# Editing a Nanobody Against Nucleoside 2-Deoxyribosyltransferase

Target, nucleoside 2-deoxyribosyltransferase: MRIYLCGPINGCTDEECKDWRLHIKQQMGADLCIDPMRRDYRGREDQCVEEIVELDKIDVLQSTLVLVNYDRPSVGTSMEVLFAWMHHKPIVVVCKPGTVISPWLRYHSNYIVNSFEDAIAIIGVYARGEV

Starting nanobody: EVQLVESGGGLVQAGGSLRLFCAASGFTFLPDIFAWLRQAPGKRREWVAMIKLGGGTGYADSVKDRFTISRDNAKNTVSLQMNSLKPEDTAIYFCAAMVFDRIKPNIVTVHWGQGTQVTVSS

A model of the two together, with the target as the first chain:
């Protein structure tokens, strides 16, 4: 199993983009995660547009499941969700209770949960082919 | 109010057996999936077993053929029979119940128990 850690990066603090990814790697195992933050482009996005997009697409293609932090809408996150869905990747979305979920996001998501702990449980069930 | 209460944990010698129980209450509908997860000190949380409402089961490779999950839909309970226990099985075991939304079925609510300690001595 290889889990792509999908979520906003551009314009985020470390708390918003790194901390949840570190938490998931600690709980699931870093060896099972593909973390795009291993390439931190914050502050130099304009010089690295092609590299960011193409390497993130490769990460999605090499994954077996996409875990999405969708606490707030993000253009990049939404585009990666569509890309993963078109390539038949299972998609688990985490968003806070009460978040308005657009029809586009709901359509392209296999599971939507309210916490990363809940996501860990669903991923475990999915990994065994039982969902 | 939804509650999950685990029981049956304790101290057992290697090679021994334990049976864990999880009693679920306050659900409008039976949970679609029950699962057991475990976490040892300093280790990552590990998926152990699951059982669907229709009876389908799944196990982690590390416990396959030693552990058996079952559920009683009349009592809304789930159990985990653990045989041939090893010191590596020492952990806090958590019960989880997963409910798919009846209108938007890809929305999943997960309810967690507080956990029960299992200690396997050598």
């Amino acid at each position: 199993m290889r889990i792509y850690l999908c979520g906003p990066i551009n314009g985020c603090t470390d708390e918003e983009c790194k901390d949840w990814r570190l938490h998931i790697k600690q709980q699931m195992g870093a060896d099972l995660c593909i973390d795009p933050m291993r390439r931190d482009y914050r502050g130099r996005e304009d010089q690295c547009v092609e590299e960011i997009v193409e390497l993130d697409k490769i990460d999605v293609l090499q994954s077996t499941l996409v875990l999405v932090n969708y606490d707030r809408p993000s253009v990049g996150t939404s585009m990666e969700v569509l890309f993963a869905w078109m390539h038949h990747k299972p998609i688990v979305v985490v968003c806070k209770p009460g978040t308005v979920i657009s029809p586009w996001l709901r359509y392209h998501s296999n599971y939507i949960v309210n916490s990363f702990e809940d996501a860990i449980a669903i991923i475990g069930v999915y990994a065994r082919g039982e969902v | 109010e939804v509650q999950l209460v685990e029981s049956g944990g304790g101290l057992v010698q290697a090679g021994g057996s334990l049976r864990l129980f999880c009693a679920a209450s306050g659900f409008t509908f039976l949970p679609d999936i029950f699962a057991w997860l475990r976490q040892a000190p300093g280790k990552r949380r590990e998926w152990v077993a699951m059982i669907k409402l229709g009876g389908g089961t799944g196990y982690a490779d590390s416990v396959k053929d030693r552990f058996t999950i079952s559920r009683d839909n009349a009592k809304n309970t789930v159990s985990l029979q653990m045989n041939s226990l090893k010191p590596e099985d020492t952990a806090i075991y958590f019960c989880a119940a997963m409910v798919f939304d009846r209108i938007k079925p890809n929305i999943v609510t997960v309810h967690w128990g507080q956990g029960t300690q299992v200690t396997v001595s050598s």

The site on the target included a helical face running from Asp118 through Ala121, Ile122, Gly124 and Val125 to Arg128, followed by a tail ending in Glu130 and Val131. Beside it lay the Tyr111–Val113 strand, preceded by Arg106 and the loop residues Ser109 and Asn110. Gln26–Gly29 formed another edge.

Each chain is numbered sequentially, so nanobody positions do not follow an antibody numbering scheme. All structures and outcomes were computed rather than measured, and every verdict on binding is a prediction from the score of a modelled interface. Each mutant was made from, and compared with, the best design so far, called the baseline.

## 1. M98R+P105E

In the binder's CDR3, Met98 rested on target Ala121, Ile122 and Val125, while Pro105 only grazed target Arg106. The mutant was far inferior by the score and was discarded. It could not be placed reliably on the target. A charged arginine probably suited the nonpolar helical face poorly, although the glutamate may also have contributed.

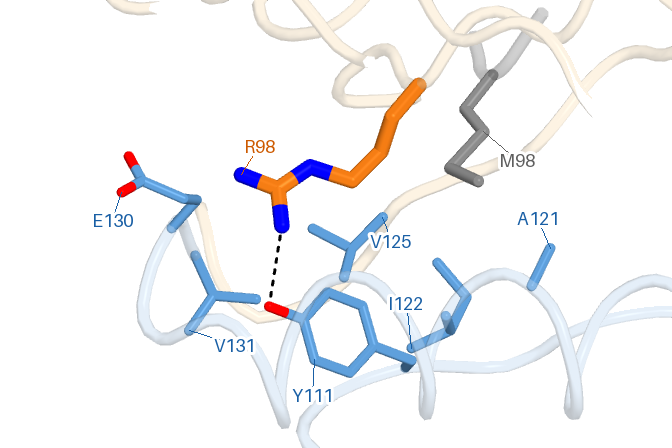
M98R is shown with the old side chain in gray, the new one in orange, and target residues including Ala121, Ile122 and Val125 in blue. In every panel, a dashed line is a polar contact in that particular model; some don't hold up in repeat predictions, and the text doesn't count them.

## 2. G58W

Gly58, in CDR2, scarcely reached target Glu130. Tryptophan proved superior by the score, and this mutant became the baseline. The indole lay against target Arg128 and Glu130, and binder Lys52 gained a salt bridge to the same glutamate. A broad ring can cover the aliphatic stems of charged side chains, so the gain likely came from surface that glycine had left unused.

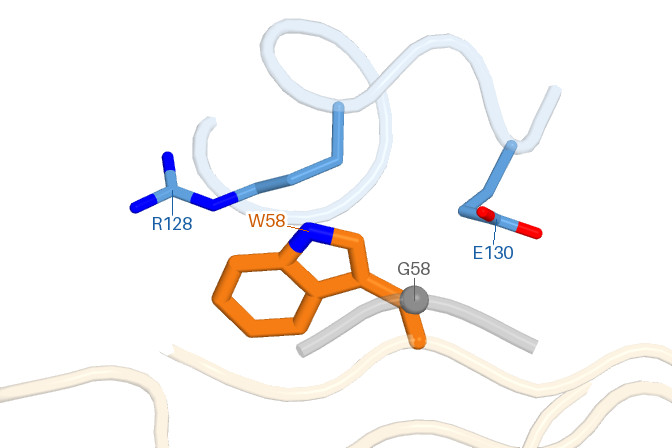
G58W is shown beside target Arg128 and Glu130.

## 3. I33T+K52V

Ile33 of CDR1 touched target Val125. Lys52 of CDR2 held target Glu130 through packing, a salt bridge and a hydrogen bond to its backbone. By the score, the pair was far inferior, and the baseline stood. Both new residues merely brushed target Val131. Losing the charge pair was a plausible cause, but it could not be separated from the lost nonpolar contact.

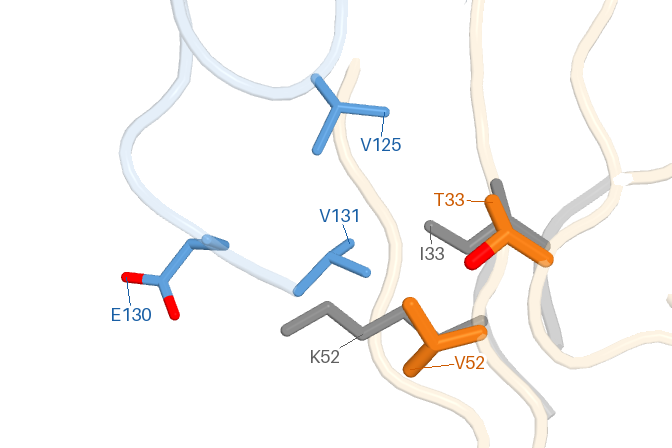
I33T+K52V is shown with target Val125, Glu130 and Val131.

## 4. F100Y+K104N

Binder Phe100 lay among target Tyr111, Ile122 and Val131, and binder Lys104 leaned on target Arg106 despite their like charges. This mutant was rejected as far inferior by the score. Tyr100 kept only the Tyr111 contact, and Asn104 hardly met Arg106. Any relief of charge repulsion was apparently outweighed by poorer packing at one or both positions.

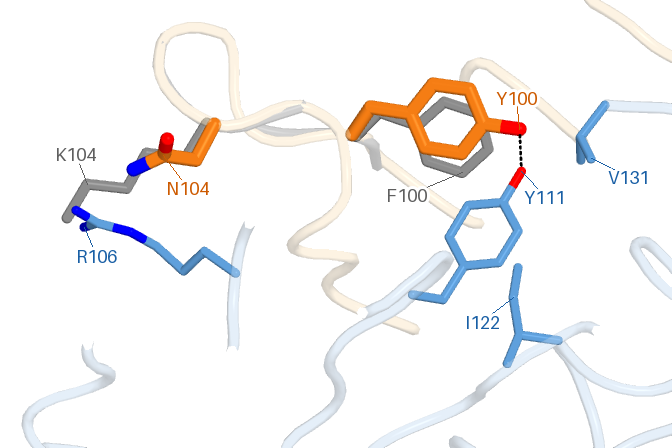
F100Y+K104N appears with target Arg106, Tyr111, Ile122 and Val131.

## 5. F100Y+I107T

The same replacement of Phe100 was paired with an edit at binder Ile107, which touched target Ile112. The result was far inferior by the score and was set aside. Thr107 made a hydrogen bond to target Arg106, while Tyr100 again lost target Ile122 and Val131. The repeated loss suggested that a hydroxyl fitted this nonpolar spot badly, though F100Y was never tested alone.

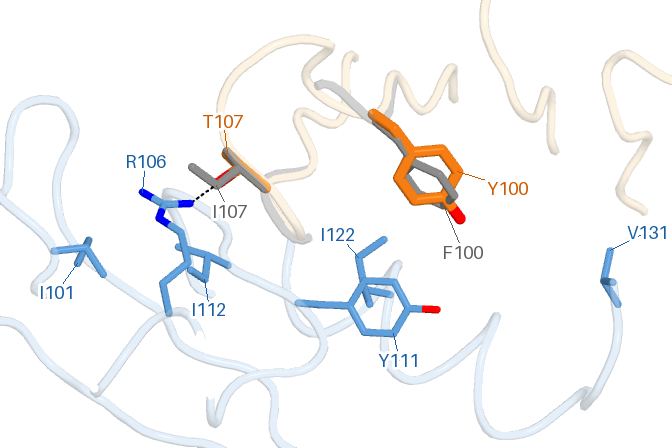
F100Y+I107T appears with target residues including Arg106, Tyr111, Ile112 and Ile122.

## 6. L53K+V108A

Leu53 of CDR2 had no consistent partner. Val108 of CDR3 touched target Tyr111 and Ile122, and its backbone hydrogen-bonded to that of target Ile112. The mutant was inferior by the score, leaving the baseline in place. Ala108 preserved the backbone bond and the Ile122 contact but lost Tyr111, and Lys53 found no partner. Alanine may have been too short, although an indirect effect of the lysine remained possible.

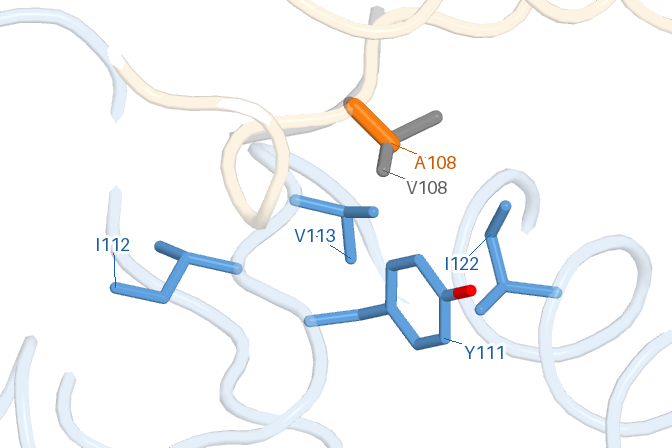
V108A is drawn with target Tyr111, Ile112, Val113 and Ile122.

## 7. V108M

Binder Val108, between the target strand and target Ile122, was changed to methionine on its own. This edit was far inferior by the score and was dropped. No dependable model of the complex emerged. Valine is compact and favors strand geometry, so a longer side chain may have crowded the site and upset the backbone pairing.

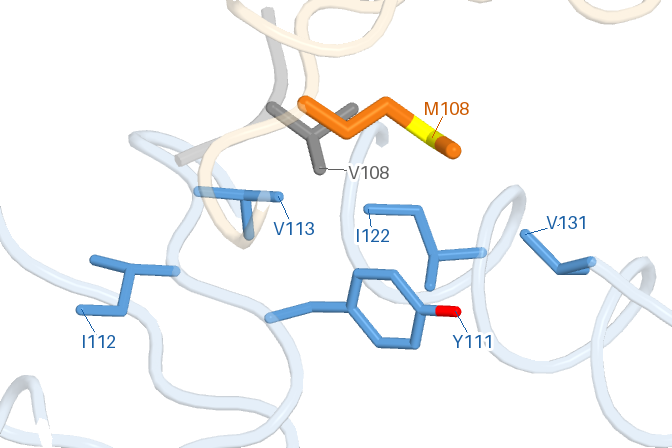
V108M is drawn among target Tyr111, Ile112, Val113, Ile122 and Val131.

## 8. K52R+N106S

Binder Lys52 paired with target Glu130. Binder Asn106 hydrogen-bonded to the backbone of target Arg106 and Ser109, and made a backbone-to-backbone bond with target Ile112. Inferior by the score, the mutant was not kept. Arg52 had no lasting contact, and Ser106 retained only the Ile112 bond. Positive charge alone seemed insufficient to preserve the salt bridge, and serine was probably too short to replace the amide. Either loss could explain the decline.

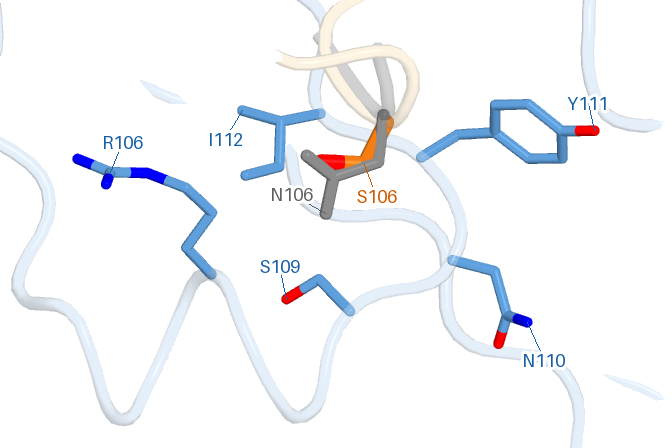
N106S is shown beside target Arg106 and Ser109–Ile112.

## 9. V110L

Val110 of CDR3 sat against target Asp118. With leucine there, the design was far inferior by the score, so valine stayed. The nanobody's position on the target became uncertain. That one extra carbon and a shifted branch point cost so much suggested tight space or a backbone preference for a β-branched residue.

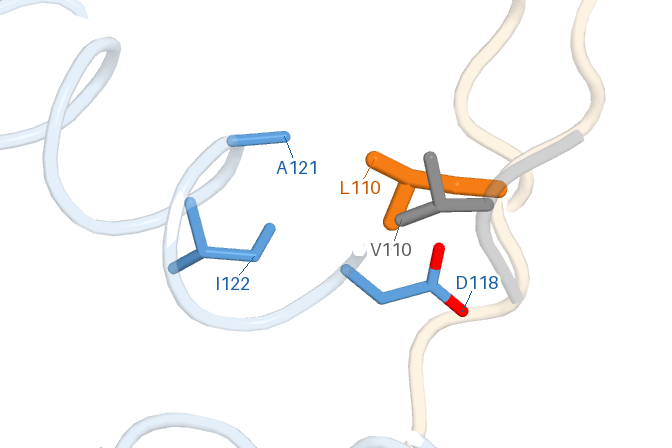
V110L is shown with target Asp118, Ala121 and Ile122.

## 10. K104Y+V110H

Rings replaced binder Lys104, next to target Arg106, and binder Val110, on target Asp118. The combination was far inferior by the score, and the baseline held. The model was too uncertain to assign new contacts. Crowding at position 110 would agree with the leucine result, but the tyrosine's share was unknown.

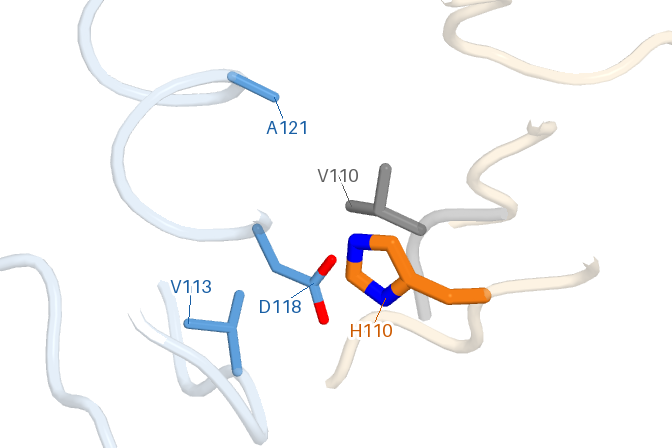
V110H appears with target Val113, Asp118 and Ala121.

## 11. M98F+P105K

Binder Met98 covered target Ala121, Ile122 and Val125, while Pro105 had no persistent contact in this baseline. The mutant was superior by the score, and both edits joined G58W. Phe98 covered the same helical patch, Lys105 lightly touched target Arg106, and some contacts shifted elsewhere. A rigid aromatic ring may have filled the nonpolar surface more fully, while removing proline may have relaxed the loop. Neither effect was isolated.

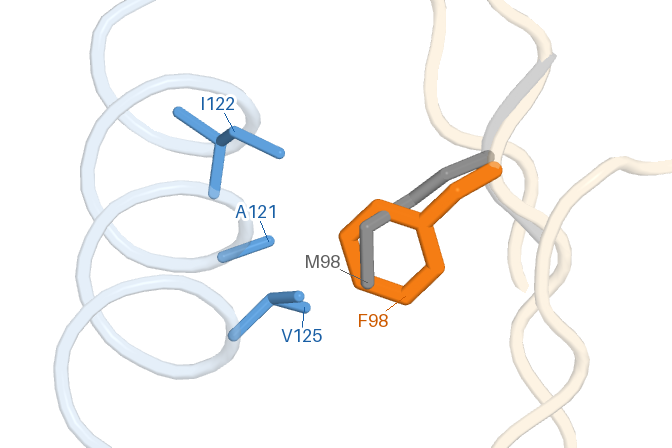
M98F appears with target Ala121, Ile122 and Val125.

## 12. D101S+I107T

In CDR3, Asp101 made no regular contact with the target, and Ile107 lay on target Ile112. By the score this pair was superior, and it was carried into the baseline. Ser101 also lacked a partner, but Thr107 hydrogen-bonded to target Arg106, as did the backbone of binder Lys105. The loop may have gained a better polar fit around that arginine. Since I107T had also been in mutant 5, its effect either depended on context or was outweighed by its companion edits.

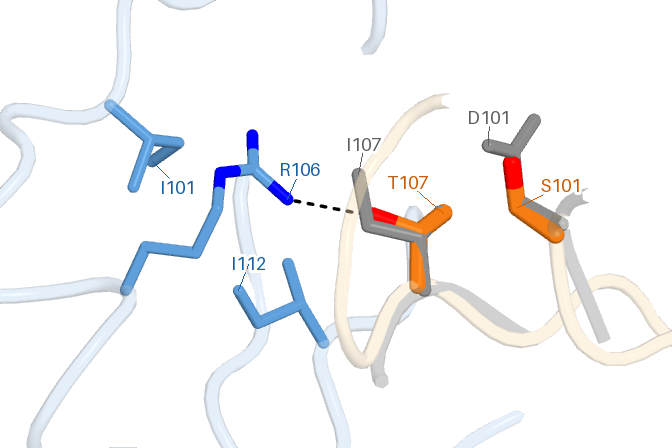
D101S+I107T is drawn with target Ile101, Arg106 and Ile112.

## 13. M50W+W58D

In CDR2, Met50 touched target Val125, Arg128 and Glu130, and Trp58 shared the latter two. The mutant was far inferior by the score and went no further. Trp50 met target Val125 and Gly129, while Asp58 only skimmed Arg128 and Gly129. Neither position now packed against Arg128 or Glu130, a likely cause of the drop. An acid near Glu130 may have added repulsion.

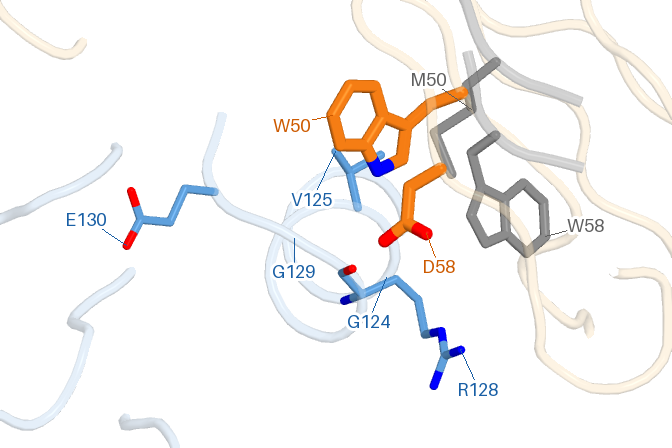
M50W+W58D is drawn with target residues including Val125, Arg128, Gly129 and Glu130.

## 14. V108Y+V110I

Binder Val108 touched target Tyr111 and paired with the Ile112 backbone, and binder Val110 contacted target Asp118 and Ala121. Enlarging both gave a design far inferior by the score, so the valines remained. Their contacts survived, and Tyr108 even reached target Ile122, so the local contacts did not explain the result. Elsewhere, binder Phe100 lost target Tyr111 and binder Lys105 lost its packing on target Arg106, hinting that the bulk displaced the loop.

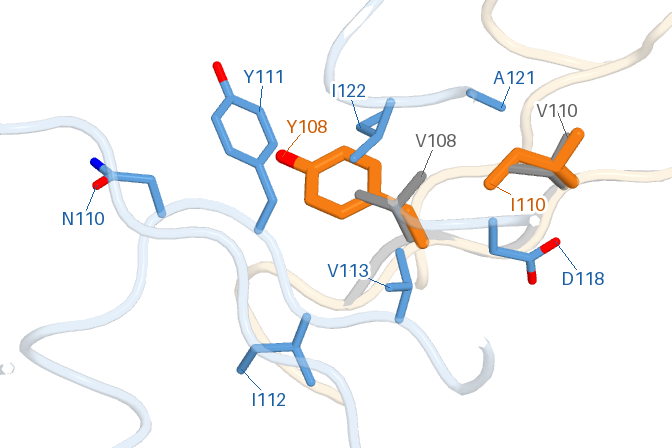
V108Y+V110I is shown with target residues including Tyr111, Ile112, Asp118 and Ala121.

## 15. K105I

Binder Lys105 lay against target Arg106 and hydrogen-bonded to it through its own backbone. The isoleucine mutant was about equal by the score, and the baseline kept lysine. Ile105 preserved the hydrogen bond without the packing, suggesting that the lysine side chain mattered little.

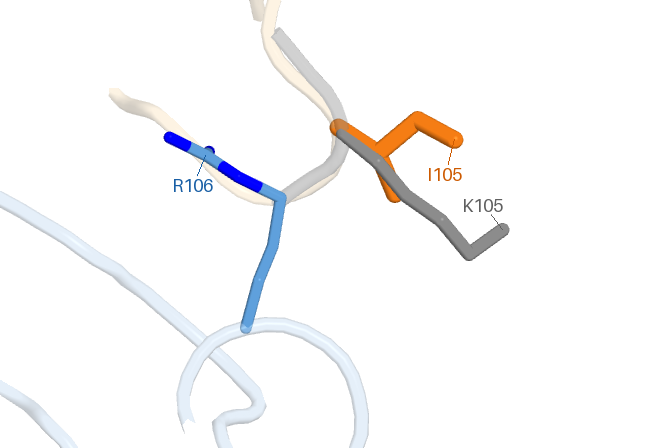
K105I is shown beside target Arg106.

## 16. M50R

Arginine replaced binder Met50, which spanned target Val125, Arg128 and Glu130. The edit was far inferior by the score and was not adopted. No trustworthy arrangement of the two proteins resulted. Although Glu130 offered an opposite charge, burying a guanidinium beside Val125 and Arg128 was probably too costly.

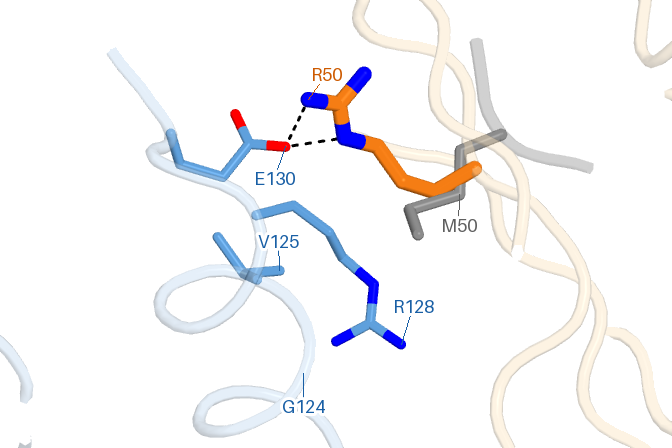
M50R appears with target Gly124, Val125, Arg128 and Glu130.

## 17. I33M+M50E

Binder Ile33 now only grazed target Val125, Glu130 and Val131, while Met50 still covered Val125, Arg128 and Glu130. Far inferior by the score, this mutant was also discarded. Met33 reached Val125, but binder Phe98 lost it. Glu50 formed a salt bridge with Arg128, yet sat near the like charge of Glu130 and lacked methionine's packing. Together with M50R, this suggested that neither charge suited position 50.

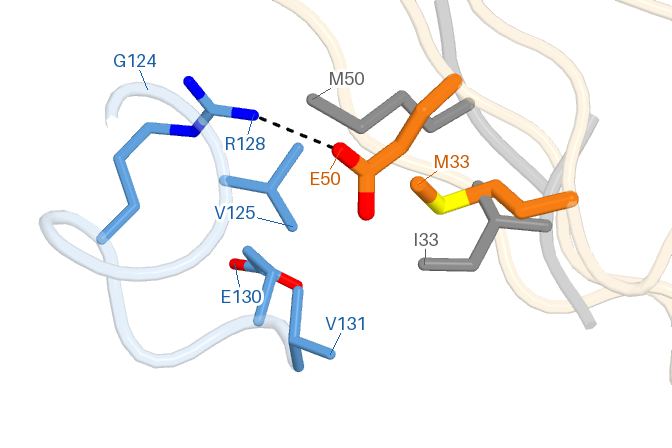
I33M+M50E appears with target residues including Val125, Arg128 and Glu130.

## 18. K105T+N106F

Binder Lys105 engaged target Arg106. Binder Asn106 touched target Asn110 and hydrogen-bonded to the target backbone at Arg106, Ser109 and Ile112. The mutant was far inferior by the score, and the baseline was unchanged. Its contacts could not be modelled with confidence. Because position 105 had tolerated isoleucine, the likelier cause was Phe106, whose bulky ring cannot supply an amide's hydrogen bonds.

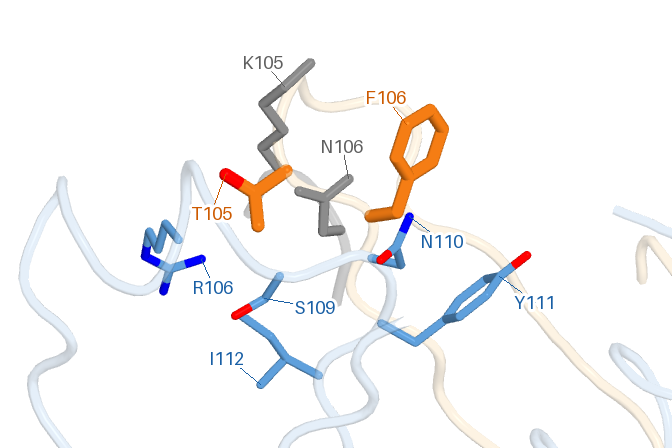
K105T+N106F is drawn with target Arg106 and Ser109–Ile112.

## The final design

The best design was mutant 12, carrying G58W+M98F+D101S+P105K+I107T. It was far superior to the starting nanobody by the score, and its interface was predicted with confidence.

Final nanobody: EVQLVESGGGLVQAGGSLRLFCAASGFTFLPDIFAWLRQAPGKRREWVAMIKLGGGTWYADSVKDRFTISRDNAKNTVSLQMNSLKPEDTAIYFCAAFVFSRIKKNTVTVHWGQGTQVTVSS

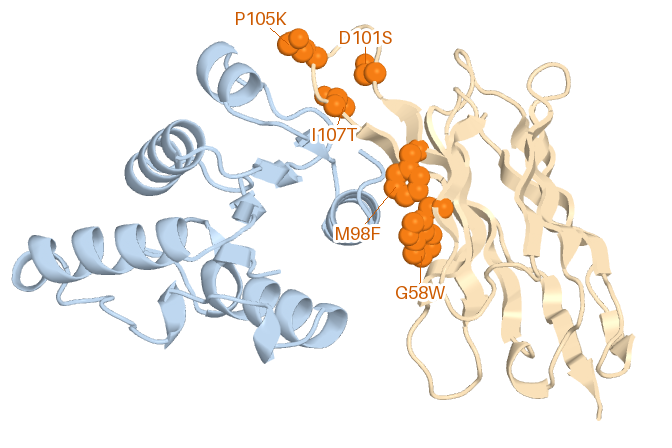
The final complex is shown with the target in pale blue, the binder in pale orange, and side chains that differ from the start as orange spheres.

## What the target wants from a binder

The predictions favored uncharged, hydrophobic cover for the target helix and its surroundings. Binder Phe98 and the unedited framework residue Trp47 shared target Ala121 and Val125, while binder Phe100 bridged target Tyr111 and Val131. Toward the tail, they favored a flexible Met50 and a broad Trp58 against target Arg128 and Glu130, with binder Lys52 supplying the salt bridge.

Along the target strand, the predictions favored backbone pairing and close fit. Binder Asn106 and Val108 paired with target Ile112, the asparagine added side-chain hydrogen bonds, and compact valines suited positions 108 and 110. Binder Thr107 and the backbone at position 105 offered polar partners to target Arg106, with some freedom in the side chain at 105.

The predictions disfavored arginine at binder position 50 and larger side chains at 108 or 110. Paired edits also cautioned, less directly, against charge at 98, an acid at 50 or 58, tyrosine at 100, alanine at 108, and replacing Lys52 or Asn106.